An antibody Fv against the RNA polymerase omega subunit

The surface covered by this antibody is a largely hydrophobic stretch of helix, with neighbouring loops and charged residues at its edges. It belongs to the omega subunit of DNA-directed RNA polymerase from Lactobacillales. All structures and outcomes here are computed, and none has been confirmed by experiment.

Target sequence: MLLEPSLDRLMDRIDSQYSLVMLAAKRAHQLDEAEDLADERLLDHYKSERNIGKALEEIESGDLVIDSSKLKGE

Starting design: VH: EVQLVQSGAEVKKPGSSVKVSCKASGGSFRRHAYSWVRQAPGQGLEWMGAILLIIDAANYAQKFQGRVTITADESTSTAYMELSSLRSEDTAVYYCARLPRLNNKDEYWGQGTLVTVSS VL: NFMLTQPHSVSESPGKTVTISCTRSSGSISSNYVQWYQQRPGSAPTTVIYENNKRASGVPDRFSGSIDSSSNSASLTISGLKTEDEADYYCQSYDISDVEFIFGGGTKLTVL

A model of the two together, with the target as the first chain:
């Protein structure tokens, strides 16, 4: 059984659970398409075997973020 | 005052496509996600997919994968949902919803668009 | 995907308290936040509870949400029932692995 990041730890990093879902899905797709995972990974080691779980680990660590610095308004 | 105004009701033939629009007011269009949910007559709510603009991500429920496309036009602050290969089972009210970004923001729903698929 | 199972209907008298359950079929209810929506006939849904137990703006404090890990369920509790509370209520959560927003089947609340 692989450990998964807890919701509490993930929500310390991202402002909503729907953003979490959407970001993790996009990142998992990027990892699925990579020819050389070493070039695409943001962590040295992953606990998860599936790319959706790897994406969640990258979010939990703070290495994968939504860059909102260029947003207009608010 | 945030409003989501959807395009009007449509009657479609089986095998055709429909594209429903959802125009958002109140600013900050790019900062939000827009979700599409449908409701067949007398039935419950069914998620179709969503778009999160700031990361250019669109995701679709498995049931609709391959038939649904969700897009947005930032210049008109309008989200779109297109459903292809329509069947009678696709007769439903289609809703768009703007999902909150921060914990203190509410979720907003459009008025719904009835799509009727009949021969 | 998991399912969220709600009772088909519930009823109770004005002034009383009703609880609507939302049971997750597989995986933990605590793994993802639960939202609750109210829908009156002919109208769009509106959010009443988000992130398990937080009330949306304008929602009276007689509405509350909770999670019970032992029964693997979420609950919407409405105290001091009013006739205006008569509506359909849906719970909703997320399946991150399959990238799904999951709705419960809905519960019709009748206030007698």
């Amino acid at each position: 059984m692989l450990l998964e990041p807890s919701l509490d730890r993930l929500m310390d990093r991202i402002d909503s659970q729907y953003s979490l879902v959407m970001l993790a899905a996009k990142r998992a797709h990027q990892l699925d398409e990579a020819e050389d995972l070493a070039d695409e990974r943001l962590l040295d080691h992953y606990k998860s075997e599936r790319n959706i779980g790897k994406a969640l680990e990258e979010i939990e660590s703070g290495d994968l973020v939504i860059d909102s610095s260029k947003l207009k308004g608010e | 005052e945030v409003q989501l105004v959807q395009s009007g009701a449509e009657v479609k033939k089986p095998g055709s496509s429909v594209k429903v629009s959802c125009k958002a007011s109140g600013g900050s269009f790019r900062r939000h996600a827009y979700s599409w949910v449908r409701q067949a007559p007398g039935q419950g709510l069914e998620w179709m997919g969503a778009i999160l603009l700031i990361i250019d991500a669109a995701n679709y429920a498995q049931k609709f994968q391959g038939r649904v496309t969700i897009t947005a036009d930032e210049s008109t602050s309008t989200a779109y949902m297109e459903l292809s290969s329509l069947r009678s089972e696709d007769t439903a009210v289609y809703y768009c919803a703007r999902l909150p970004r921060l914990n203190n923001k509410d979720e907003y729903w459009g008025q719904g668009t009835l799509v009727t698929v009949s021969s | 995907n998991f399912m969220l199972t709600q009772p088909h209907s519930v009823s109770e008298s004005p002034g009383k308290t009703v609880t609507i359950s939302c049971t997750r079929s597989s995986g933990s209810i605590s793994s993802n936040y639960v939202q609750w929506y109210q829908q009156r006939p002919g109208s769009a849904p509106t959010t009443v509870i988000y992130e398990n137990n937080k009330r949306a703006s304008g929602v009276p404090d007689r509405f509350s949400g909770s999670i019970d890990s032992s029964s693997n369920s979420a609950s919407l509790t409405i105290s001091g029932l009013k006739t205006e509370d008569e509506a359909d209520y849906y719970c909703q959560s997320y399946d991150i692995s399959d990238v799904e927003f999951i709705f419960g089947g809905g519960t019709k609340l009748t206030v007698l």

Numbering is sequential along each chain and follows no antibody scheme. Binder residues carry the label VH or VL, and unlabelled residues belong to the target. At the start, the second VH loop lies against M22, L23 and K26, the third loops of both chains meet around Y18, and the first VL loop covers L7, M11 and Q17. Each round is compared with the working design, the best so far, and its mutations are kept only if they improve on it.

Round 1 combines VH I55V, VH P100I and VL N32Y. The short version is likely worse binding. Beforehand, the isoleucine rests against M22, L23 and I66, the proline against Y18 and the asparagine against Q17. The variant cannot be placed reliably on the target, so a shorter side chain at VH 55 or a less rigid loop at VH 100 is only a possible cause.

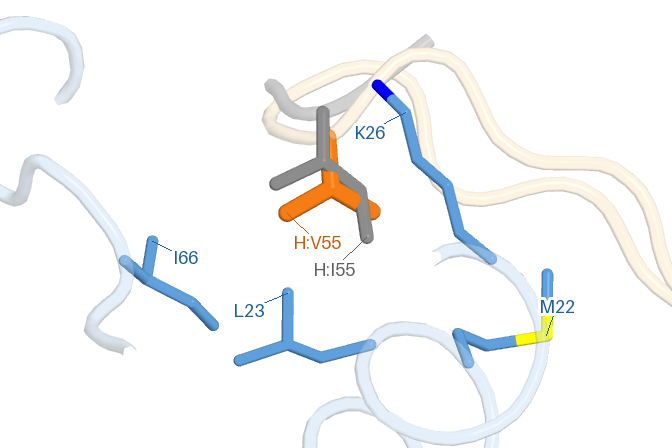
VH I55V is shown with the old side chain in gray, the new one in orange and target residues M22, L23, K26 and I66 in blue. Each close-up shows one of several predicted models, with close polar atoms joined by dashes; some don't hold up in repeat predictions, and the text doesn't count them.

Round 2 introduces VH A58W and VL F101W, which are predicted to make a poorer binder than the working design. The alanine only grazes M22, while the phenylalanine sits against Y18. No dependable model of the complex emerges, but there may be too little room for one or both tryptophans.

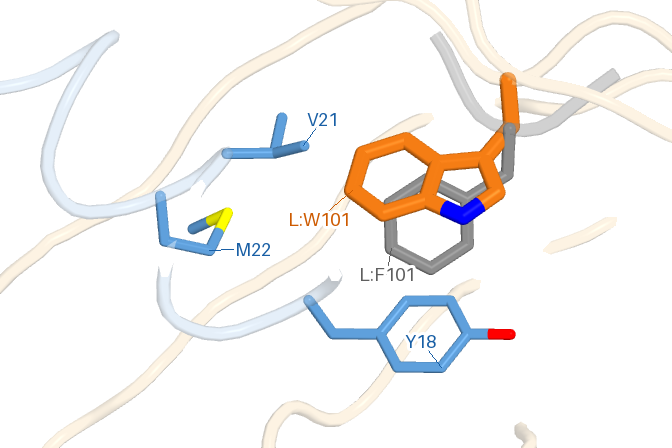
VL F101W is shown with target residues Y18, V21 and M22.

Round 3 tries VL S31Y, VL Y33R and VL F101T, and the variant is expected to bind worse. The serine is peripheral, but VL Y33 covers L7 and M11, and VL F101 meets Y18. The new binding geometry is uncertain. Exchanging aromatic rings for charged or small polar groups plausibly leaves these hydrophobic surfaces poorly covered.

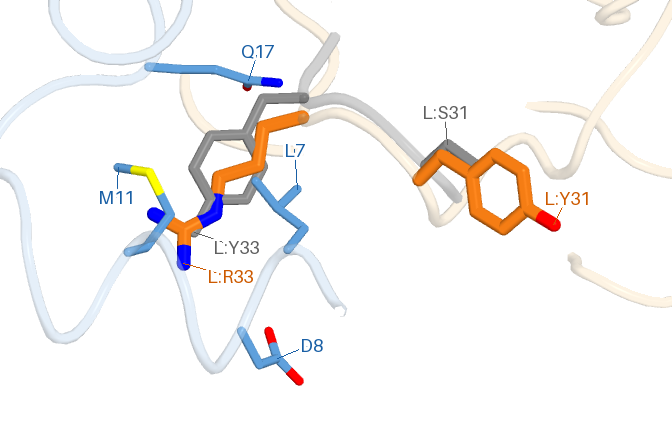
VL Y33R and VL S31Y are shown with target residues L7, D8, M11 and Q17.

Round 4 makes VH R31K and VH D56E, with likely no change in binding. Lysine keeps the arginine's contact with L71 but loses its salt bridge to E74, and either acid at VH 56 merely brushes K26. The salt bridge to the target's last residue thus appears to be worth little. The starting design stays in place.

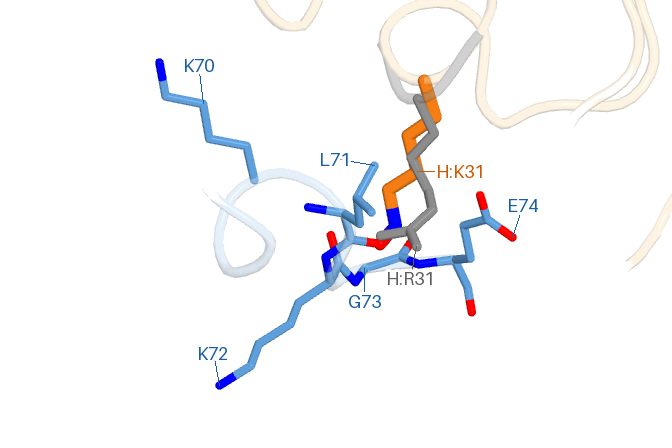
VH R31K is shown with target residues K70 to E74.

Round 5 pairs VH A50W with VH I55W, giving a poorer predicted binder. Both original residues touch M22, and the isoleucine also reaches L23 and I66. Large rings converging on one methionine could crowd it, although the variant's placement is too doubtful to show this.

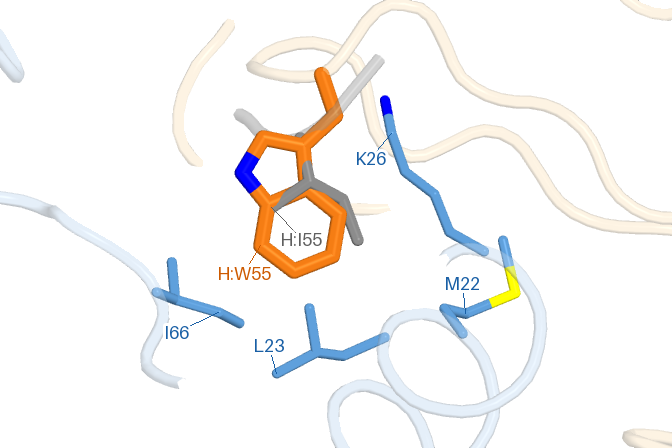
VH I55W is laid onto the earlier design's pose beside target residues M22, L23, K26 and I66.

Round 6 brings VH A33K, VH L52I and VL N32G, and the variant is computed to bind far worse. The original residues contact Y18, the S19 and M22 pair, and Q17, respectively. Burying a lysine charge beside Y18 could be costly, but with simultaneous mutations and no trustworthy pose, the cause stays open.

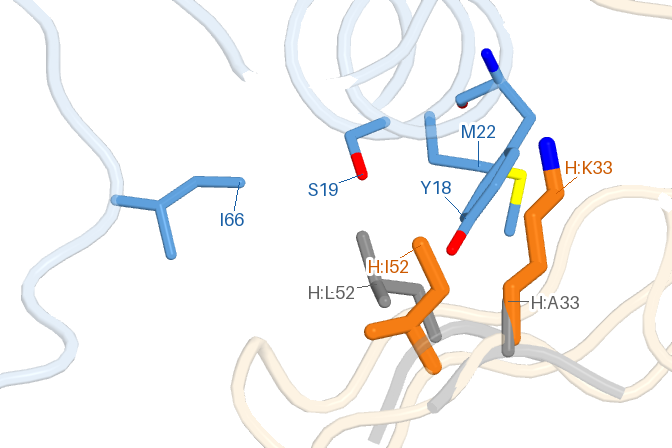
VH L52I and VH A33K are laid onto the earlier design's pose beside target residues Y18, S19, M22 and I66.

Round 7 tests VH A33V and VH L102R. In short, binding is likely far better. Valine keeps the alanine's contact with Y18 and extends to M22. Where leucine simply lies against D15, arginine also hydrogen bonds to the backbone of M11 and I14, and its own backbone pairs with that of D15. Arginine suits such a site because carbonyl oxygens near a helix end are often free to accept hydrogen bonds.

Nearby, VH R101 settles against D15 and S16, the backbone hydrogen bond of VH P100 moves from Y18 to S16, and the first VL loop loses contacts with Q17. Either mutation could supply much of the gain, and both enter the working design.

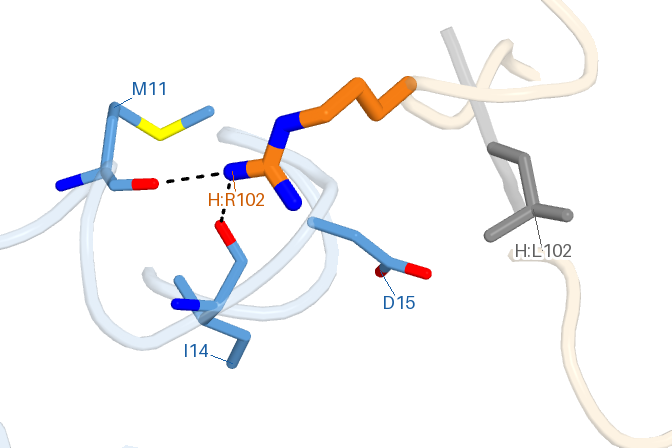
VH L102R is shown with target residues M11, I14 and D15.

Round 8 applies VH R102W and VL Y94R, which make a far poorer binder in the prediction. Tryptophan cannot reproduce the arginine's spread of hydrogen bonds to M11 and I14. At VL 94, a charge replaces a ring that hydrogen bonds to Q17 and leans on hydrophobic V21. Both are plausible costs, though the variant has no reliable pose.

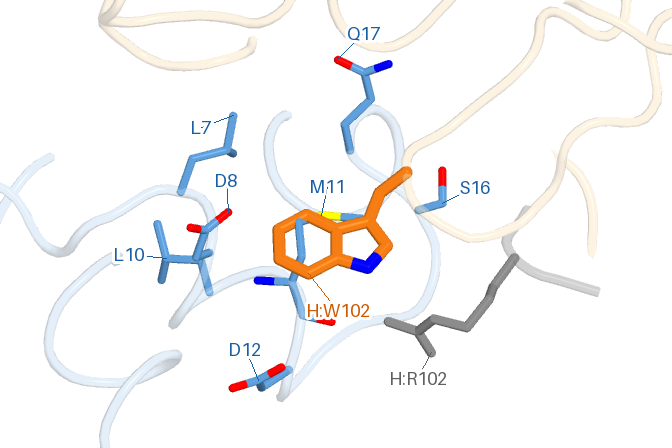
VH R102W is laid onto the earlier design's pose near target residues including M11, D12, S16 and Q17.

Round 9 combines VH D56G, VH A57V and VL Y94F, and the variant is predicted to bind better. Glycine gives up a backbone hydrogen bond to K26, while valine adds M22 to the alanine's contact with K26. Phenylalanine loses the tyrosine's hydrogen bond to Q17 but touches Y18 as well as Q17 and V21.

VL N32 and VL Y33 now hydrogen bond to Q17 in place of VL Q35, and VH I55 and VL I96 slip off M22 and V21, respectively. This mixed exchange singles out no one cause. All three mutations are carried forward.

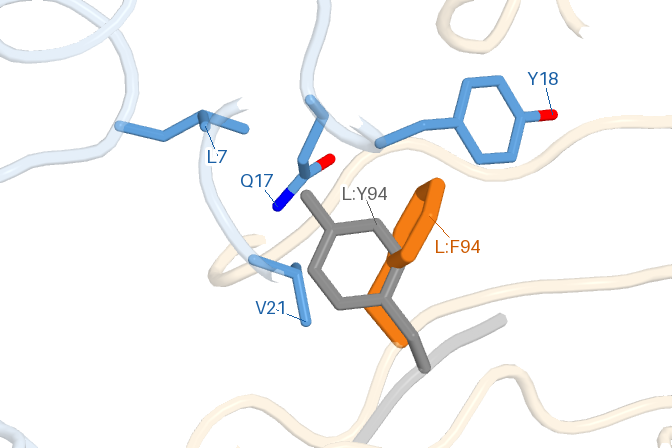
VL Y94F is shown with target residues L7, Q17, Y18 and V21.

Round 10 introduces VL S26Y and VL E51V, and the likely result is worse binding. Neither original residue holds a steady contact, and of the replacements only valine skims Q17. The hydrogen bonds from VL N32 and VL Y33 to Q17 disappear as that from VL Q35 returns. The effect may be indirect, since contacts at the mutated positions do not explain it.

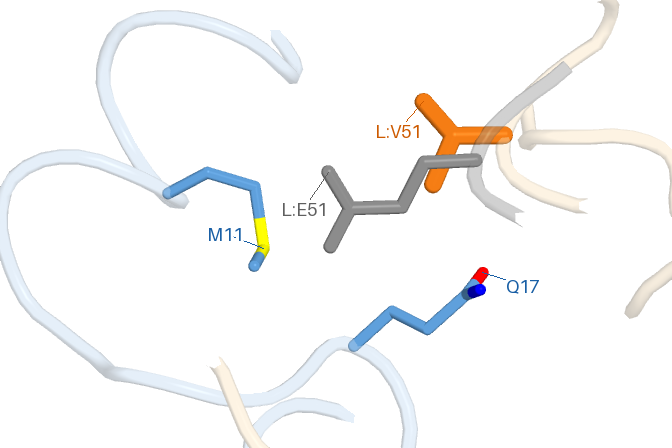
VL E51V is shown with target residues M11 and Q17.

Round 11 makes VH P100T and VL S97G, yielding a far poorer predicted binder. Proline sits against Y18, whereas threonine hardly reaches it. VL 97 stays marginal, though neighbouring VL I96 loses I52 and VL N32 loses Q17. Removing a proline and adding a glycine both free the backbone, so looser loops may be responsible.

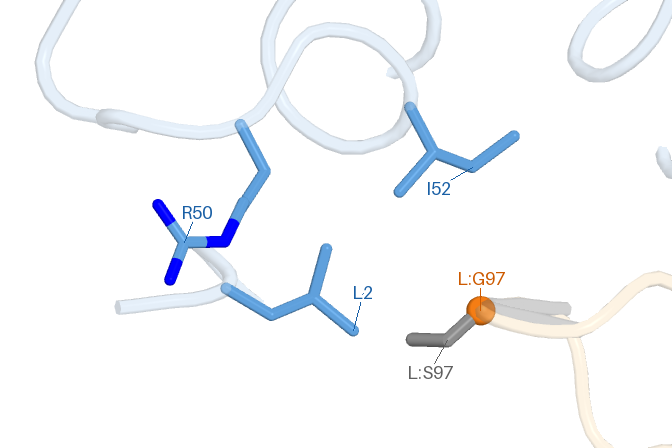
VL S97G is shown with target residues L2, R50 and I52.

Round 12 tries VL N32L and VL F94L, and the variant is expected to bind better. VL 32 trades its hydrogen bond to Q17 for hydrophobic contact with L7, while leucine at VL 94 still meets Q17, Y18 and V21, so a ring seems unnecessary there. VL Q35 again bonds to Q17, VL S28 reaches L2 and VH I55 regains M22, although VL F101 loses V21. The gain may come from covering more nonpolar surface while Q17 keeps polar partners. Both mutations join the working design.

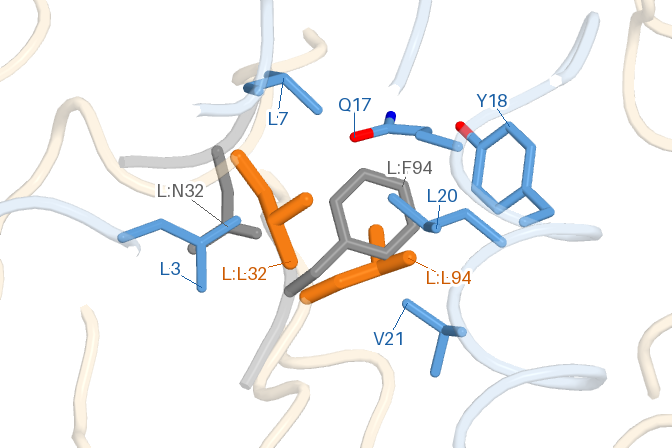
VL F94L and VL N32L are shown with target residues including L7, Q17, Y18 and V21.

Round 13 pairs VH V33L with VH E107D. Put briefly, binding is likely far worse. Leucine touches Y18 and M22 just as valine does, and the shorter acid loses only a faint contact with Y18. Elsewhere, VH I55 no longer rests on K26, and VL Q92 gains a hydrogen bond to Y18. These shifts hardly explain so large a drop, though the bigger leucine may strain a snug site.

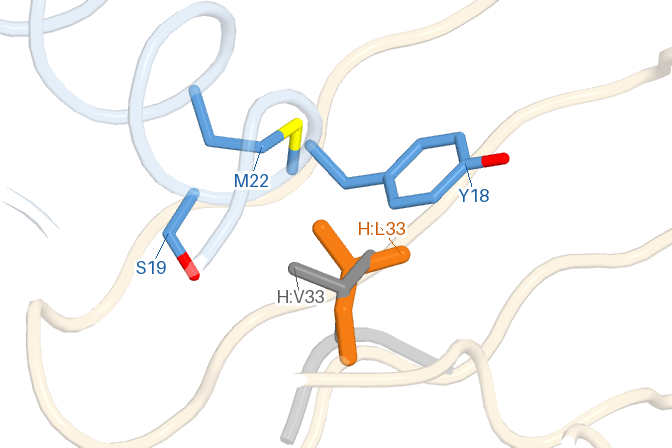
VH V33L is shown with target residues Y18, S19 and M22.

Round 14 tests VH R31K and VH V57A, which give an about equivalent binder in the prediction. VH 31 is now at the fringe with either side chain. Alanine at VH 57 keeps K26 and lets go of M22 at no evident cost, suggesting that the valine is not the main source of the gain in round 9. Neither mutation is kept.

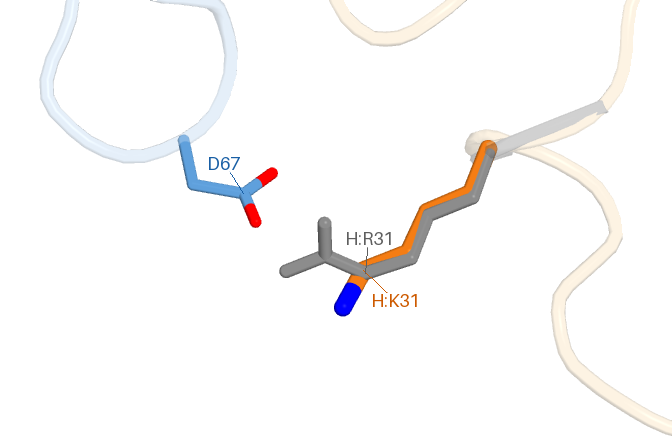
VH R31K is shown with target residue D67.

Round 15 applies VH I55L and VL I96S, and the variant is computed to bind worse. Leucine preserves most of the isoleucine's contacts, including the backbone hydrogen bond to K26, but no longer packs against that lysine. Serine retains V21 and loses I52 and L56, while VL V99 leaves A25. Uncovering this hydrophobic patch is a reasonable explanation, although the two mutations are not separated.

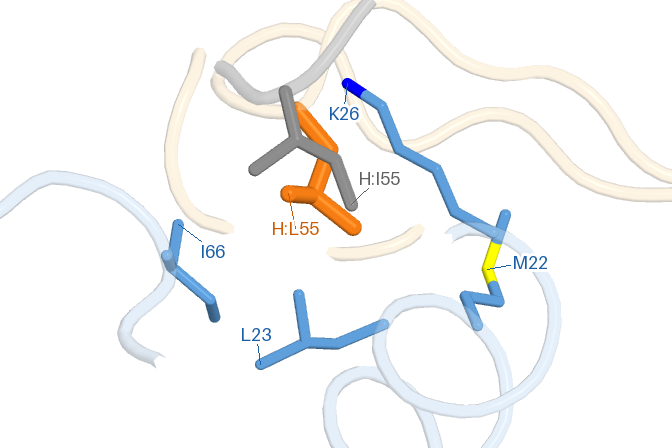
VH I55L is shown with target residues M22, L23, K26 and I66.

Round 16 brings VH R102L and VL F101M, with likely worse binding. Leucine keeps the backbone pairing with D15, but its side chain cannot hydrogen bond to M11 or I14. Methionine scarcely reaches Y18, where the phenylalanine ring lies close. The result fits a role for the arginine, the ring or both.

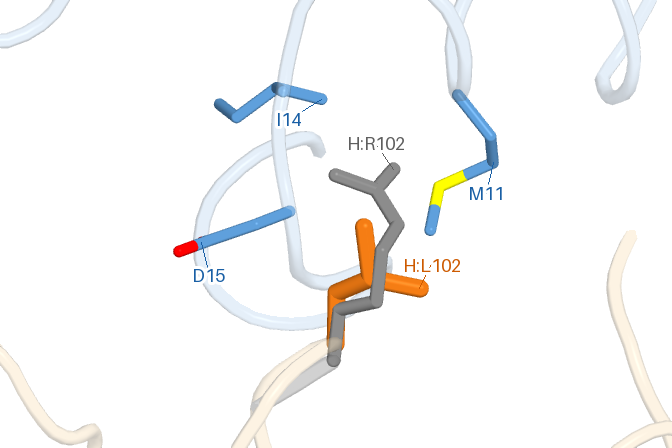
VH R102L is shown with target residues M11, I14 and D15.

Round 17 combines VH V57N and VL S31I, making a binder predicted to be about equal to the working design. Asparagine keeps K26 but loses M22, as does VH N59, while isoleucine gains a firmer contact with L3 than serine has. These changes may cancel or may each matter little, and neither mutation is kept.

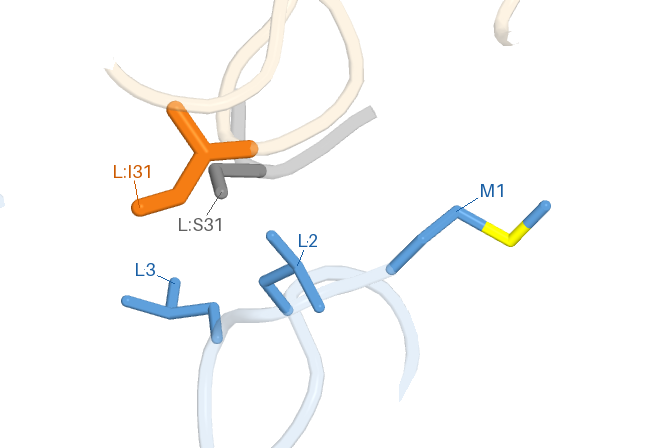
VL S31I is shown with target residues M1, L2 and L3.

The best design overall is that of round 12, predicted to bind far better than the start. It carries VH A33V, VH D56G, VH A57V, VH L102R, VL N32L and VL Y94L.

Final design: VH: EVQLVQSGAEVKKPGSSVKVSCKASGGSFRRHVYSWVRQAPGQGLEWMGAILLIIGVANYAQKFQGRVTITADESTSTAYMELSSLRSEDTAVYYCARLPRRNNKDEYWGQGTLVTVSS VL: NFMLTQPHSVSESPGKTVTISCTRSSGSISSLYVQWYQQRPGSAPTTVIYENNKRASGVPDRFSGSIDSSSNSASLTISGLKTEDEADYYCQSLDISDVEFIFGGGTKLTVL

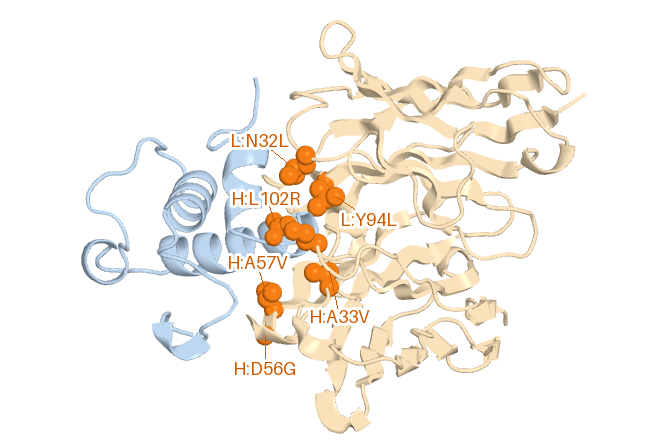
The final complex is shown with the target in pale blue, the binder in pale orange and side chains that differ from the start as orange spheres.

Because every round changes several residues, the preferences at single positions are inferences. The predictions favor closely fitted hydrophobic side chains around Y18, V21 and M22: valine at VH 33, isoleucine at VH 55, proline at VH 100, leucine at VL 94 and phenylalanine at VL 101. They favor extending that cover to L7 and M11 with VL L32 and VL Y33, and to I52 and L56 with VL I96. At the polar edge, they favor arginine at VH 102 to bond with the target backbone, beside the salt bridge from VH R101 to D15.

VH 31 and VH 57 tolerate the alternatives tried. The predictions disfavor variants that put tryptophan into the central interface, lengthen VH 33 beyond valine, place a charge at VL 33 or VL 94, make VL 96 small and polar, or loosen the third loops of the two chains.